# Designing a minibinder against a bacterial peroxiredoxin

The target is a bacterial peroxiredoxin: MAKKLIIIMVNTDPRNGEELGAPFFQATVAAAMDYEVDVVCTATSGQLMKKGFAEKLVVKPGSPKTVYDFIKDAHEAGAKFYCCSPNLDLFDMTADDLIPECEGIVGGAKVMEDIMEDDDVRVLTY

The starting binder: GRLEEFLEDSEFEEAVRDIVRIHRRGKAKNLEALARALLYFASMYGGADEEDVEEVVDELEEELNQ

Structure prediction before any mutation:
């Protein structure tokens, strides 16, 4: 039985805030149900881990909650957020630019190793 | 109370039923976080404000924890 969920943010354009509610909602629910949850921000989604970025985005126009609020909720529920290492170079970021909710930086090989070597892992891609 | 008003809206009713079911199956380690997530997601389409959601979360926790 799976005990860990890995959410890979790879298809979502972060400029389309309306697409960002679902992945963080799923992360929060899974963490609240006592599953381990890793959210790996890859491709253009690494920008979500940059200070100042997600707080300017909303899922729905007029919403009182920002995308950063959704990230904070997921983190408070227990989800761990990671920024993929190539994103630092792509967006001219350093570790000092990362939000405090970001657990750290991860390489693609480590992510693939986690996915392929552990039978207790489920994967969702966004 | 506020919870009863939420149950009259189908999206909020569905969220509440999911919270109760997951809790009764012993799968809600963090009931507050679960309830908040499901009710906030539903509220994006139902129009309830944050204070109303927080009130319902508190009421629901109280009822489920006896």

All structures and binding effects here are computed predictions, not experimental measurements.

## Trial 1: Tyr40 to Trp

Q: True or false: mutating binder Tyr40 to Trp would boost predicted affinity.

A: False; predicted affinity stays about level. On helix 3, Tyr40 rests against target Lys65. The larger Trp also reaches Pro64 and Phe70, to no clear benefit, so Tyr stays.

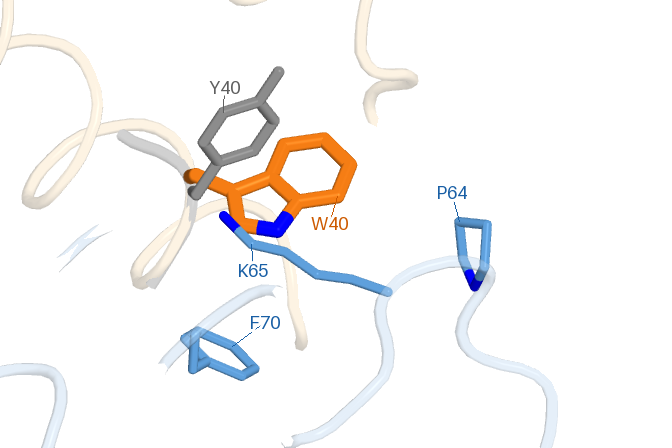
Tyr40 to Trp beside Pro64, Lys65 and Phe70, with the old side chain gray, the new one orange and target residues blue. Only one of the repeated predictions is pictured each time, with dashes for its possible hydrogen bonds; the text goes by what most predictions agree on, which may be fewer bonds.

## Trial 2: Lys27 to Phe

Q: Is modelled complex formation favoured or disfavoured by Lys27 to Phe?

A: Disfavoured in the model. This loop lysine only grazes target Ala32, Met33 and Tyr35, yet Phe leaves the binder without a reliable placement. Such light contacts do not explain the loss.

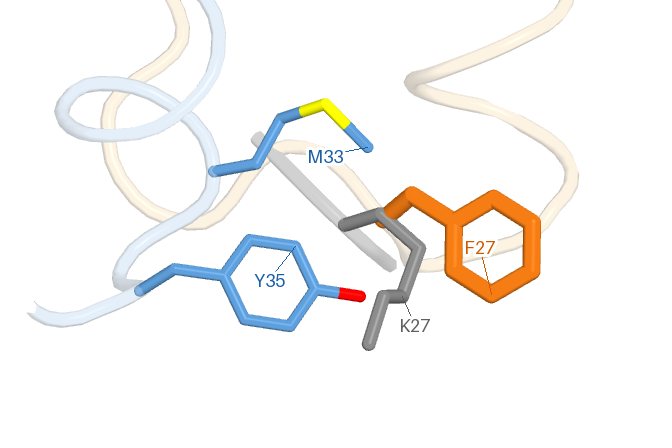
Lys27 to Phe near target Met33 and Tyr35.

## Trial 3: Leu34 to Gln

Q: Is the Leu34 to Gln variant predicted to bind more tightly than the best design so far?

A: No, less tightly, by prediction. Leu34, on helix 3, sits against target Ala32, while the Gln variant has no dependable pose. A polar amide probably suits this nonpolar spot poorly.

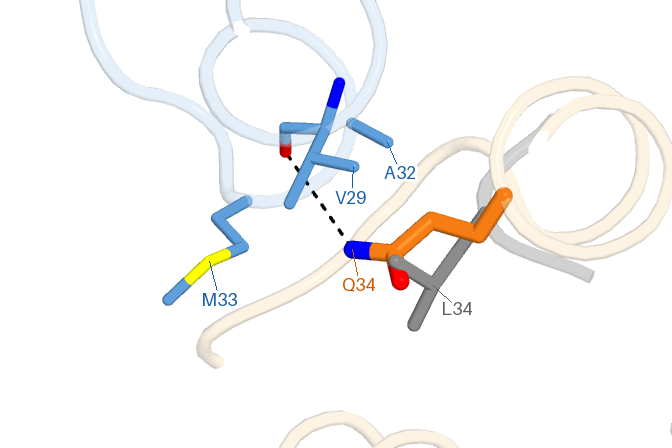
Leu34 to Gln near target Val29, Ala32 and Met33.

## Trial 4: Asn30 to Asp, Leu34 to Tyr, Phe41 to Ile, Tyr45 to Phe

Q: What happens to binding with Asn30 to Asp, Leu34 to Tyr, Phe41 to Ile and Tyr45 to Phe?

A: It is predicted to fall, and the pose becomes uncertain. Originally, loop residue Asn30 hydrogen-bonds backbone to backbone with target Ala32, which Leu34 also touches. Phe41 meets target Ala22 and Phe25, and Tyr45 brushes Lys60. No single mutation can be blamed.

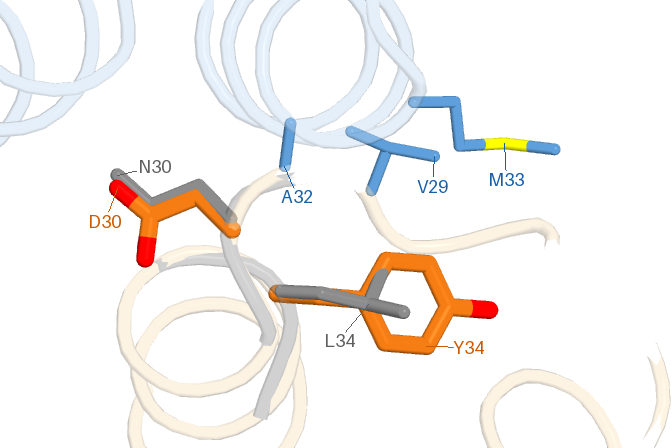
Leu34 to Tyr and Asn30 to Asp near target Val29, Ala32 and Met33.

## Trial 5: Lys27 to Phe, Lys29 to Arg

Q: True or false: Lys27 to Phe with Lys29 to Arg would raise predicted affinity.

A: False; predicted affinity drops. Loop residue Lys29 makes a backbone hydrogen bond with target Ala32 and a salt bridge with Asp34. Arg keeps the charge, but no convincing pose emerges. Phe27 already hurts alone, so Arg's own effect is unknown.

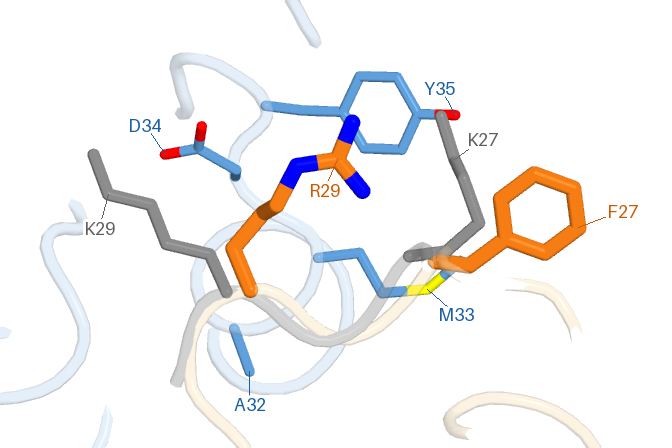
Lys29 to Arg and Lys27 to Phe near target Ala32, Met33, Asp34 and Tyr35.

## Trial 6: Ile22 to Leu, Met44 to Phe

Q: Do Ile22 to Leu and Met44 to Phe favour or disfavour the modelled complex?

A: Neither; predicted formation barely changes. On helix 2, Leu22 touches target Met33 as Ile did. On helix 3, Phe44 keeps methionine's contacts with target Val59 and Phe70 and its backbone hydrogen bond to Lys60, adding packing against Lys60 and Lys65. These nonpolar swaps seem tolerated, but neither is kept.

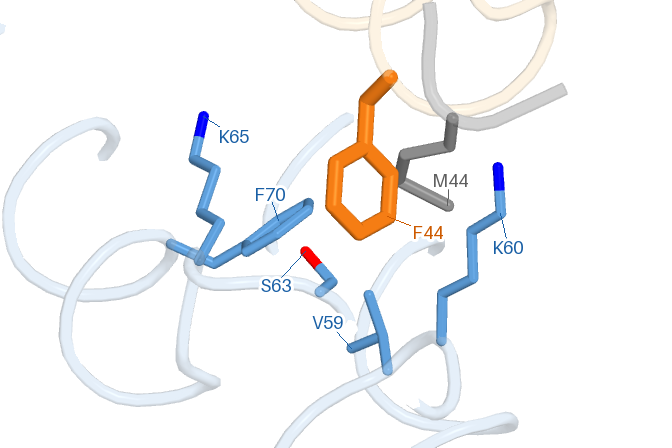
Met44 to Phe among target Val59, Lys60, Ser63, Lys65 and Phe70.

## Trial 7: Leu38 to Tyr

Q: Should the Leu38 to Tyr variant bind more tightly than the best design so far?

A: Yes, tighter binding is predicted, and Tyr38 is kept. From helix 3, Leu touches target Phe25, whereas Tyr spans Phe25 and Val29, plausibly covering this hydrophobic surface better. Binder Leu34 now reaches Val29 too, and binder Arg36 gains a salt bridge with target Asp73, though close to the like-charged Lys65.

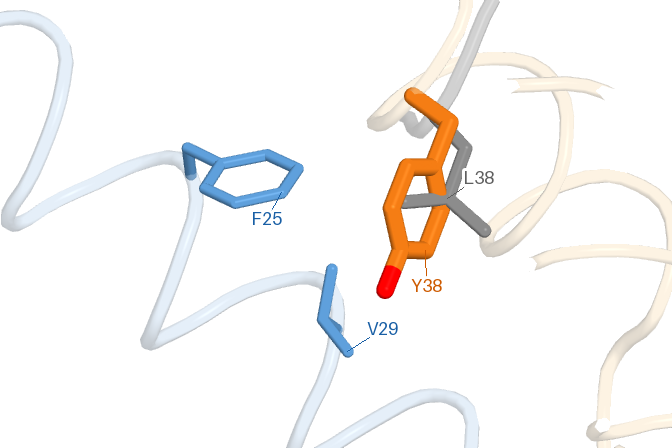
Leu38 to Tyr against target Phe25 and Val29.

## Trial 8: Lys27 to Pro

Q: What happens to binding in the Lys27 to Pro variant?

A: It is expected to fall sharply. Lysine's faint contacts with target Ala32, Met33 and Tyr35 give way to an uncertain pose. Proline may distort the loop that grips Ala32, although that would not explain the earlier loss with Phe.

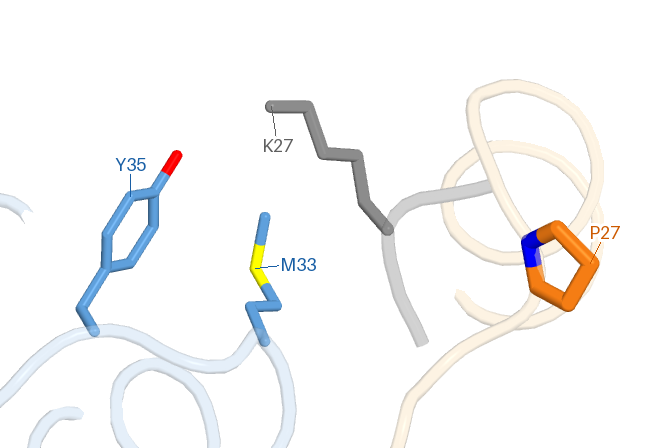
Lys27 to Pro, laid onto the earlier design's pose, near target Met33 and Tyr35.

## Trial 9: Leu34 to Tyr

Q: True or false: Leu34 to Tyr alone would boost predicted affinity.

A: False; predicted affinity drops steeply. Leu34 nestles against target Val29 and Ala32, and with Tyr the binder cannot be placed reliably. Taken with Gln, this suggests a site that accepts neither polarity nor extra bulk.

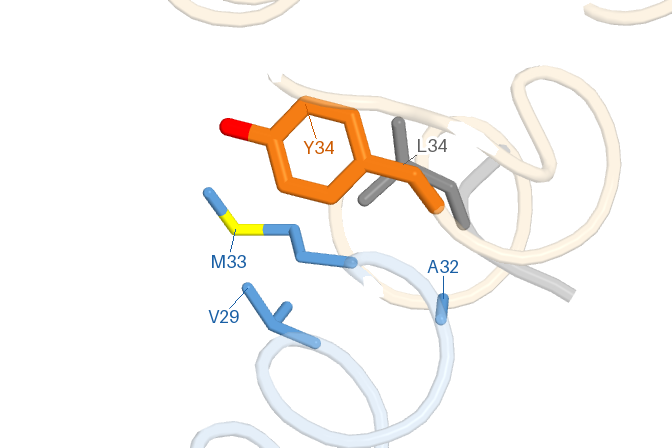
Leu34 to Tyr near target Val29, Ala32 and Met33.

## Trial 10: Asn30 to Ile, Glu50 to Val

Q: Is modelled complex formation favoured or disfavoured by Asn30 to Ile with Glu50 to Val?

A: Strongly disfavoured in the model, with no trustworthy pose. Asn30 packs and hydrogen-bonds with target Ala32, while Glu50, on helix 4, skims Pro64. Branched Ile might strain the loop's backbone, but the two effects cannot be separated.

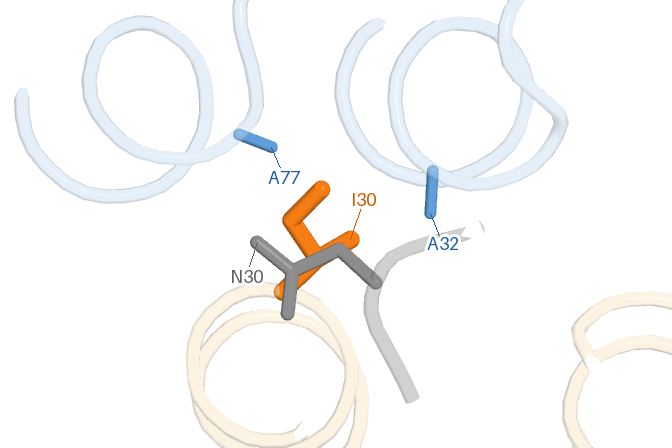
Asn30 to Ile near target Ala32 and Ala77.

## Trial 11: Phe41 to Asn

Q: Is the Phe41 to Asn variant predicted to bind more tightly than the best design so far?

A: No, about as tightly, by prediction. Phe41, on helix 3, covers target Gly21, Ala22 and Phe25; Asn retains only Phe25. Binder Ala37 and Met44 gain contacts with target Phe25 and Lys60 respectively, perhaps compensating. Phe stays.

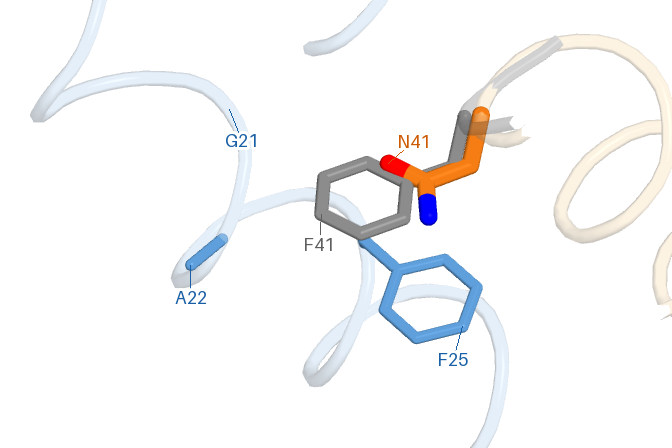
Phe41 to Asn near target Gly21, Ala22 and Phe25.

## Trial 12: Phe41 to Met

Q: What happens to binding in the Phe41 to Met variant?

A: It is expected to stay put. Met keeps target Phe25 and trades Gly21 and Ala22 for Phe70, while binder Ala37 and Met44 gain the same contacts as with Asn. The ring seems dispensable, but Met is not adopted.

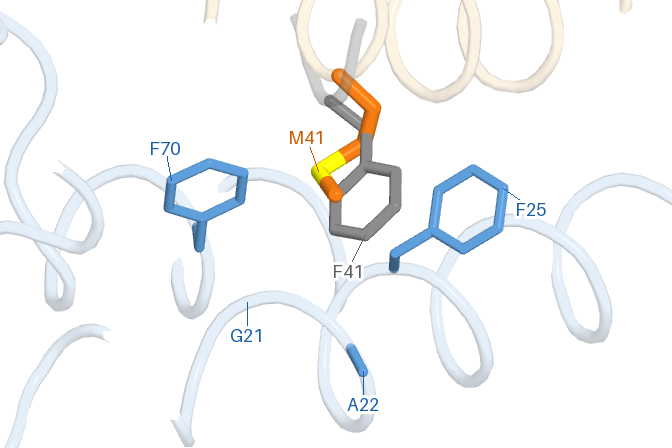
Phe41 to Met near target Gly21, Ala22, Phe25 and Phe70.

## Trial 13: Asp9 to Asn, Tyr45 to Gln

Q: True or false: Asp9 to Asn with Tyr45 to Gln would raise predicted affinity.

A: True, predicted affinity rises, and both are kept. Position 9, on helix 1, has no lasting target contact either way. On helix 3, Gln45 gives up tyrosine's light touch on target Lys60, and binder Met44 loses its hydrogen bond to that residue. The contacts leave the gain unexplained.

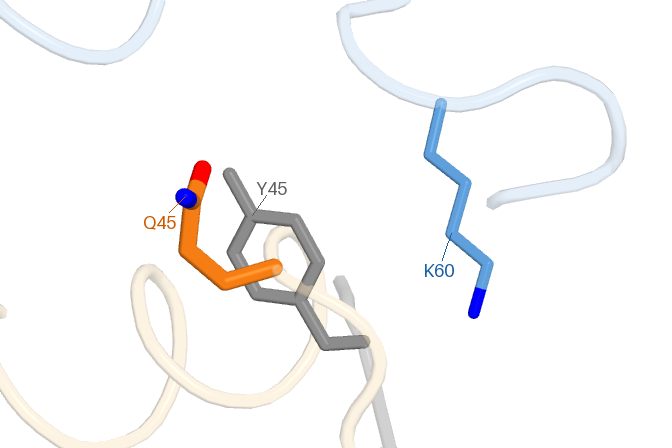
Tyr45 to Gln near target Lys60.

## Trial 14: Lys27 to Gln, Tyr40 to Arg, Ser43 to Ala, Glu50 to Asp

Q: Do Lys27 to Gln, Tyr40 to Arg, Ser43 to Ala and Glu50 to Asp favour or disfavour the modelled complex?

A: They disfavour it in the model. Gln27 preserves packing on target Met33, and Ala43 stops brushing Lys60. Arg40 loses target Phe70 and takes over binder Arg36's salt bridge to Asp73, close to the positive Lys65. Asp50 swaps a hydrogen bond to target Ser63 and contact with Pro64 for a salt bridge to Lys65. Binder Met44 regains its hydrogen bond, but the new polar links apparently do not repay the losses.

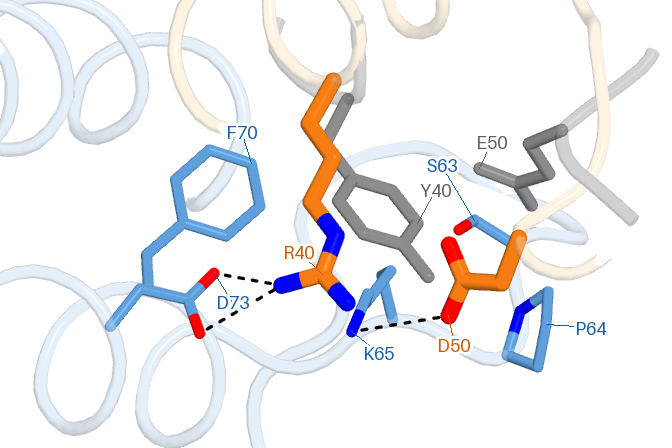
Tyr40 to Arg and Glu50 to Asp near target Ser63, Pro64, Lys65, Phe70 and Asp73.

## Trial 15: Ala48 to Gly

Q: Should the Ala48 to Gly variant bind more tightly than the best design so far?

A: Yes, tighter binding is predicted, and Gly48 is kept. Ala makes no steady contact, and Gly only grazes target Lys60. Its backbone freedom may ease the loop between helices 3 and 4.

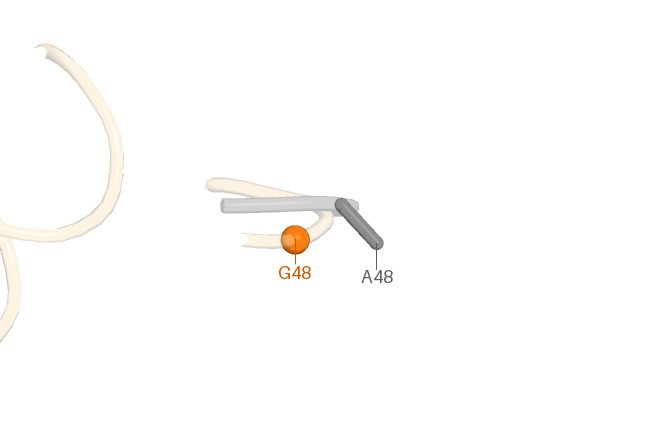
Ala48 to Gly, with no target residue near enough to draw.

## Trial 16: Ser43 to Ala

Q: What happens to binding with Ser43 to Ala alone?

A: It is expected to hold level. On helix 3, Ser43's backbone hydrogen bond to target Lys60 fades to a light touch, and binder Lys29 loses its salt bridge with target Asp34. Neither link appears essential. Ser is retained.

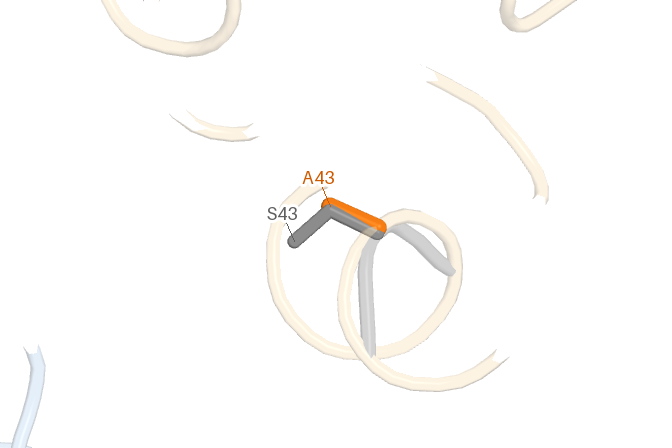
Ser43 to Ala, with no target residue within drawing range.

## Trial 17: Leu34 to Phe, Ala37 to Ser, Tyr38 to Leu, Phe41 to Trp

Q: True or false: Leu34 to Phe, Ala37 to Ser, Tyr38 to Leu and Phe41 to Trp would boost predicted affinity.

A: False; predicted affinity falls greatly, and no dependable pose remains. The original residues line helix 3, facing target Gly21, Ala22, Phe25, Thr28, Val29 and Ala32. Another ring at 34 and the loss of Tyr38 are plausible causes, though neither is isolated here.

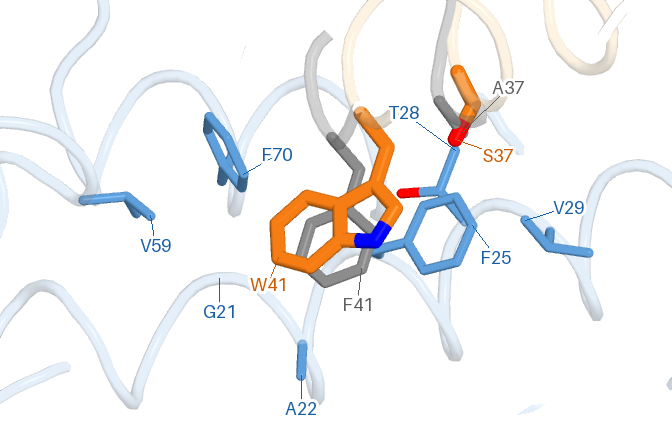
Phe41 to Trp and Ala37 to Ser near target Gly21, Ala22, Phe25, Thr28, Val29, Val59 and Phe70.

## Trial 18: Arg36 to Lys, Met44 to Leu

Q: Is modelled complex formation favoured or disfavoured by Arg36 to Lys with Met44 to Leu?

A: Disfavoured in the model. On helix 3, Lys36 loses the salt bridge to target Asp73, along with the unfavourable closeness to Lys65. Leu44 holds target Val59, Lys60 and Phe70 but misses Ser63. Either shorter side chain could be responsible.

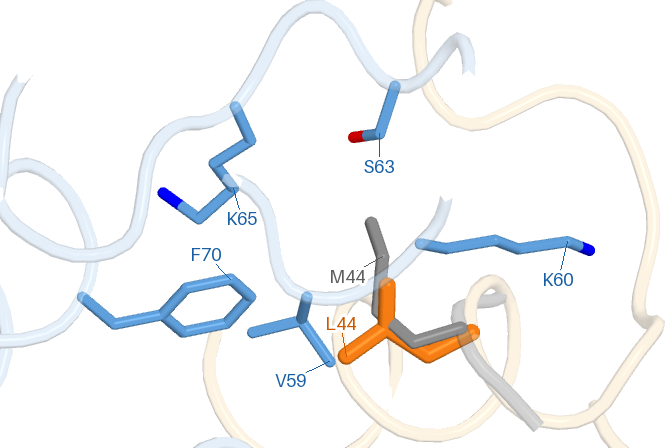
Met44 to Leu among target Val59, Lys60, Ser63, Lys65 and Phe70.

## Trial 19: Phe6 to Leu, Arg36 to Lys, Phe41 to Arg, Ser43 to Ala

Q: With Phe6 to Leu, Arg36 to Lys, Phe41 to Arg and Ser43 to Ala, should binding be tighter than in the best design so far?

A: Yes, tighter binding is predicted, and all four are kept. Position 6, on helix 1, makes no steady target contact. Lys36 again leaves target Asp73 and Lys65, Arg41 retains only Phe25, and Ala43 drops the hydrogen bond to Lys60. Binder Lys29 loses its salt bridge, and Met44 loses target Lys60 and Ser63. These thinner contacts do not explain the gain, but Lys36 is evidently tolerable in this combination.

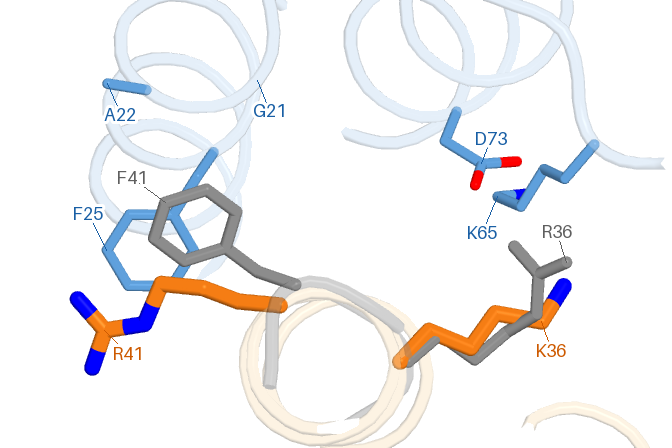
Phe41 to Arg and Arg36 to Lys near target Gly21, Ala22, Phe25, Lys65 and Asp73.

## The resulting design

The best design overall is: GRLEELLENSEFEEAVRDIVRIHRRGKAKNLEALAKAYLYRAAMQGGGDEEDVEEVVDELEEELNQ

It carries Leu6, Asn9, Lys36, Tyr38, Arg41, Ala43, Gln45 and Gly48. It is predicted to bind far better than the start, with a confidently modelled interface.

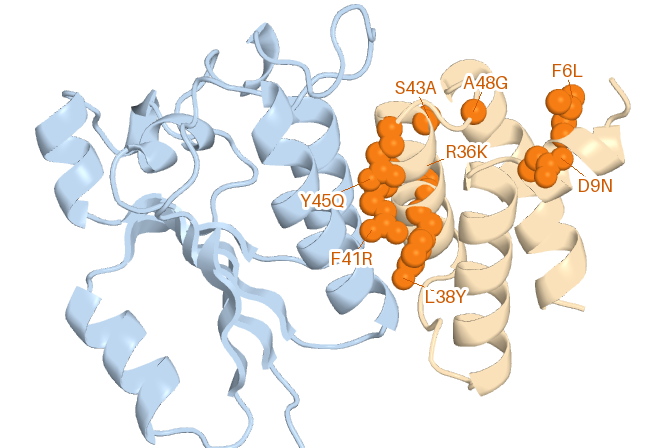
The final complex, with the target pale blue, the binder pale orange and side chains that differ from the start as orange spheres.

## What this target wants

The predictions favour a binder helix that fits the target's largely nonpolar Phe25, Thr28, Val29 and Ala32. On the binder, that means Leu at 34, small Ala at 37 and Tyr at 38. Further along, Tyr or Trp at 40 and a large nonpolar residue such as Met at 44 cover target Val59, Lys65 and Phe70. Position 41 is permissive, touching Phe25 as Phe, Asn, Met or Arg.

Around this core, the favoured design keeps backbone hydrogen bonds from Lys29 and Asn30 to target Ala32, Ile22 and Lys27 against target Met33, and Glu50 beside target Ser63 and Pro64. Flexible Gly suits position 48.

The predictions argue against Gln or Tyr at 34, against Phe or Pro at 27, and against assuming that extra contacts or salt bridges will strengthen binding.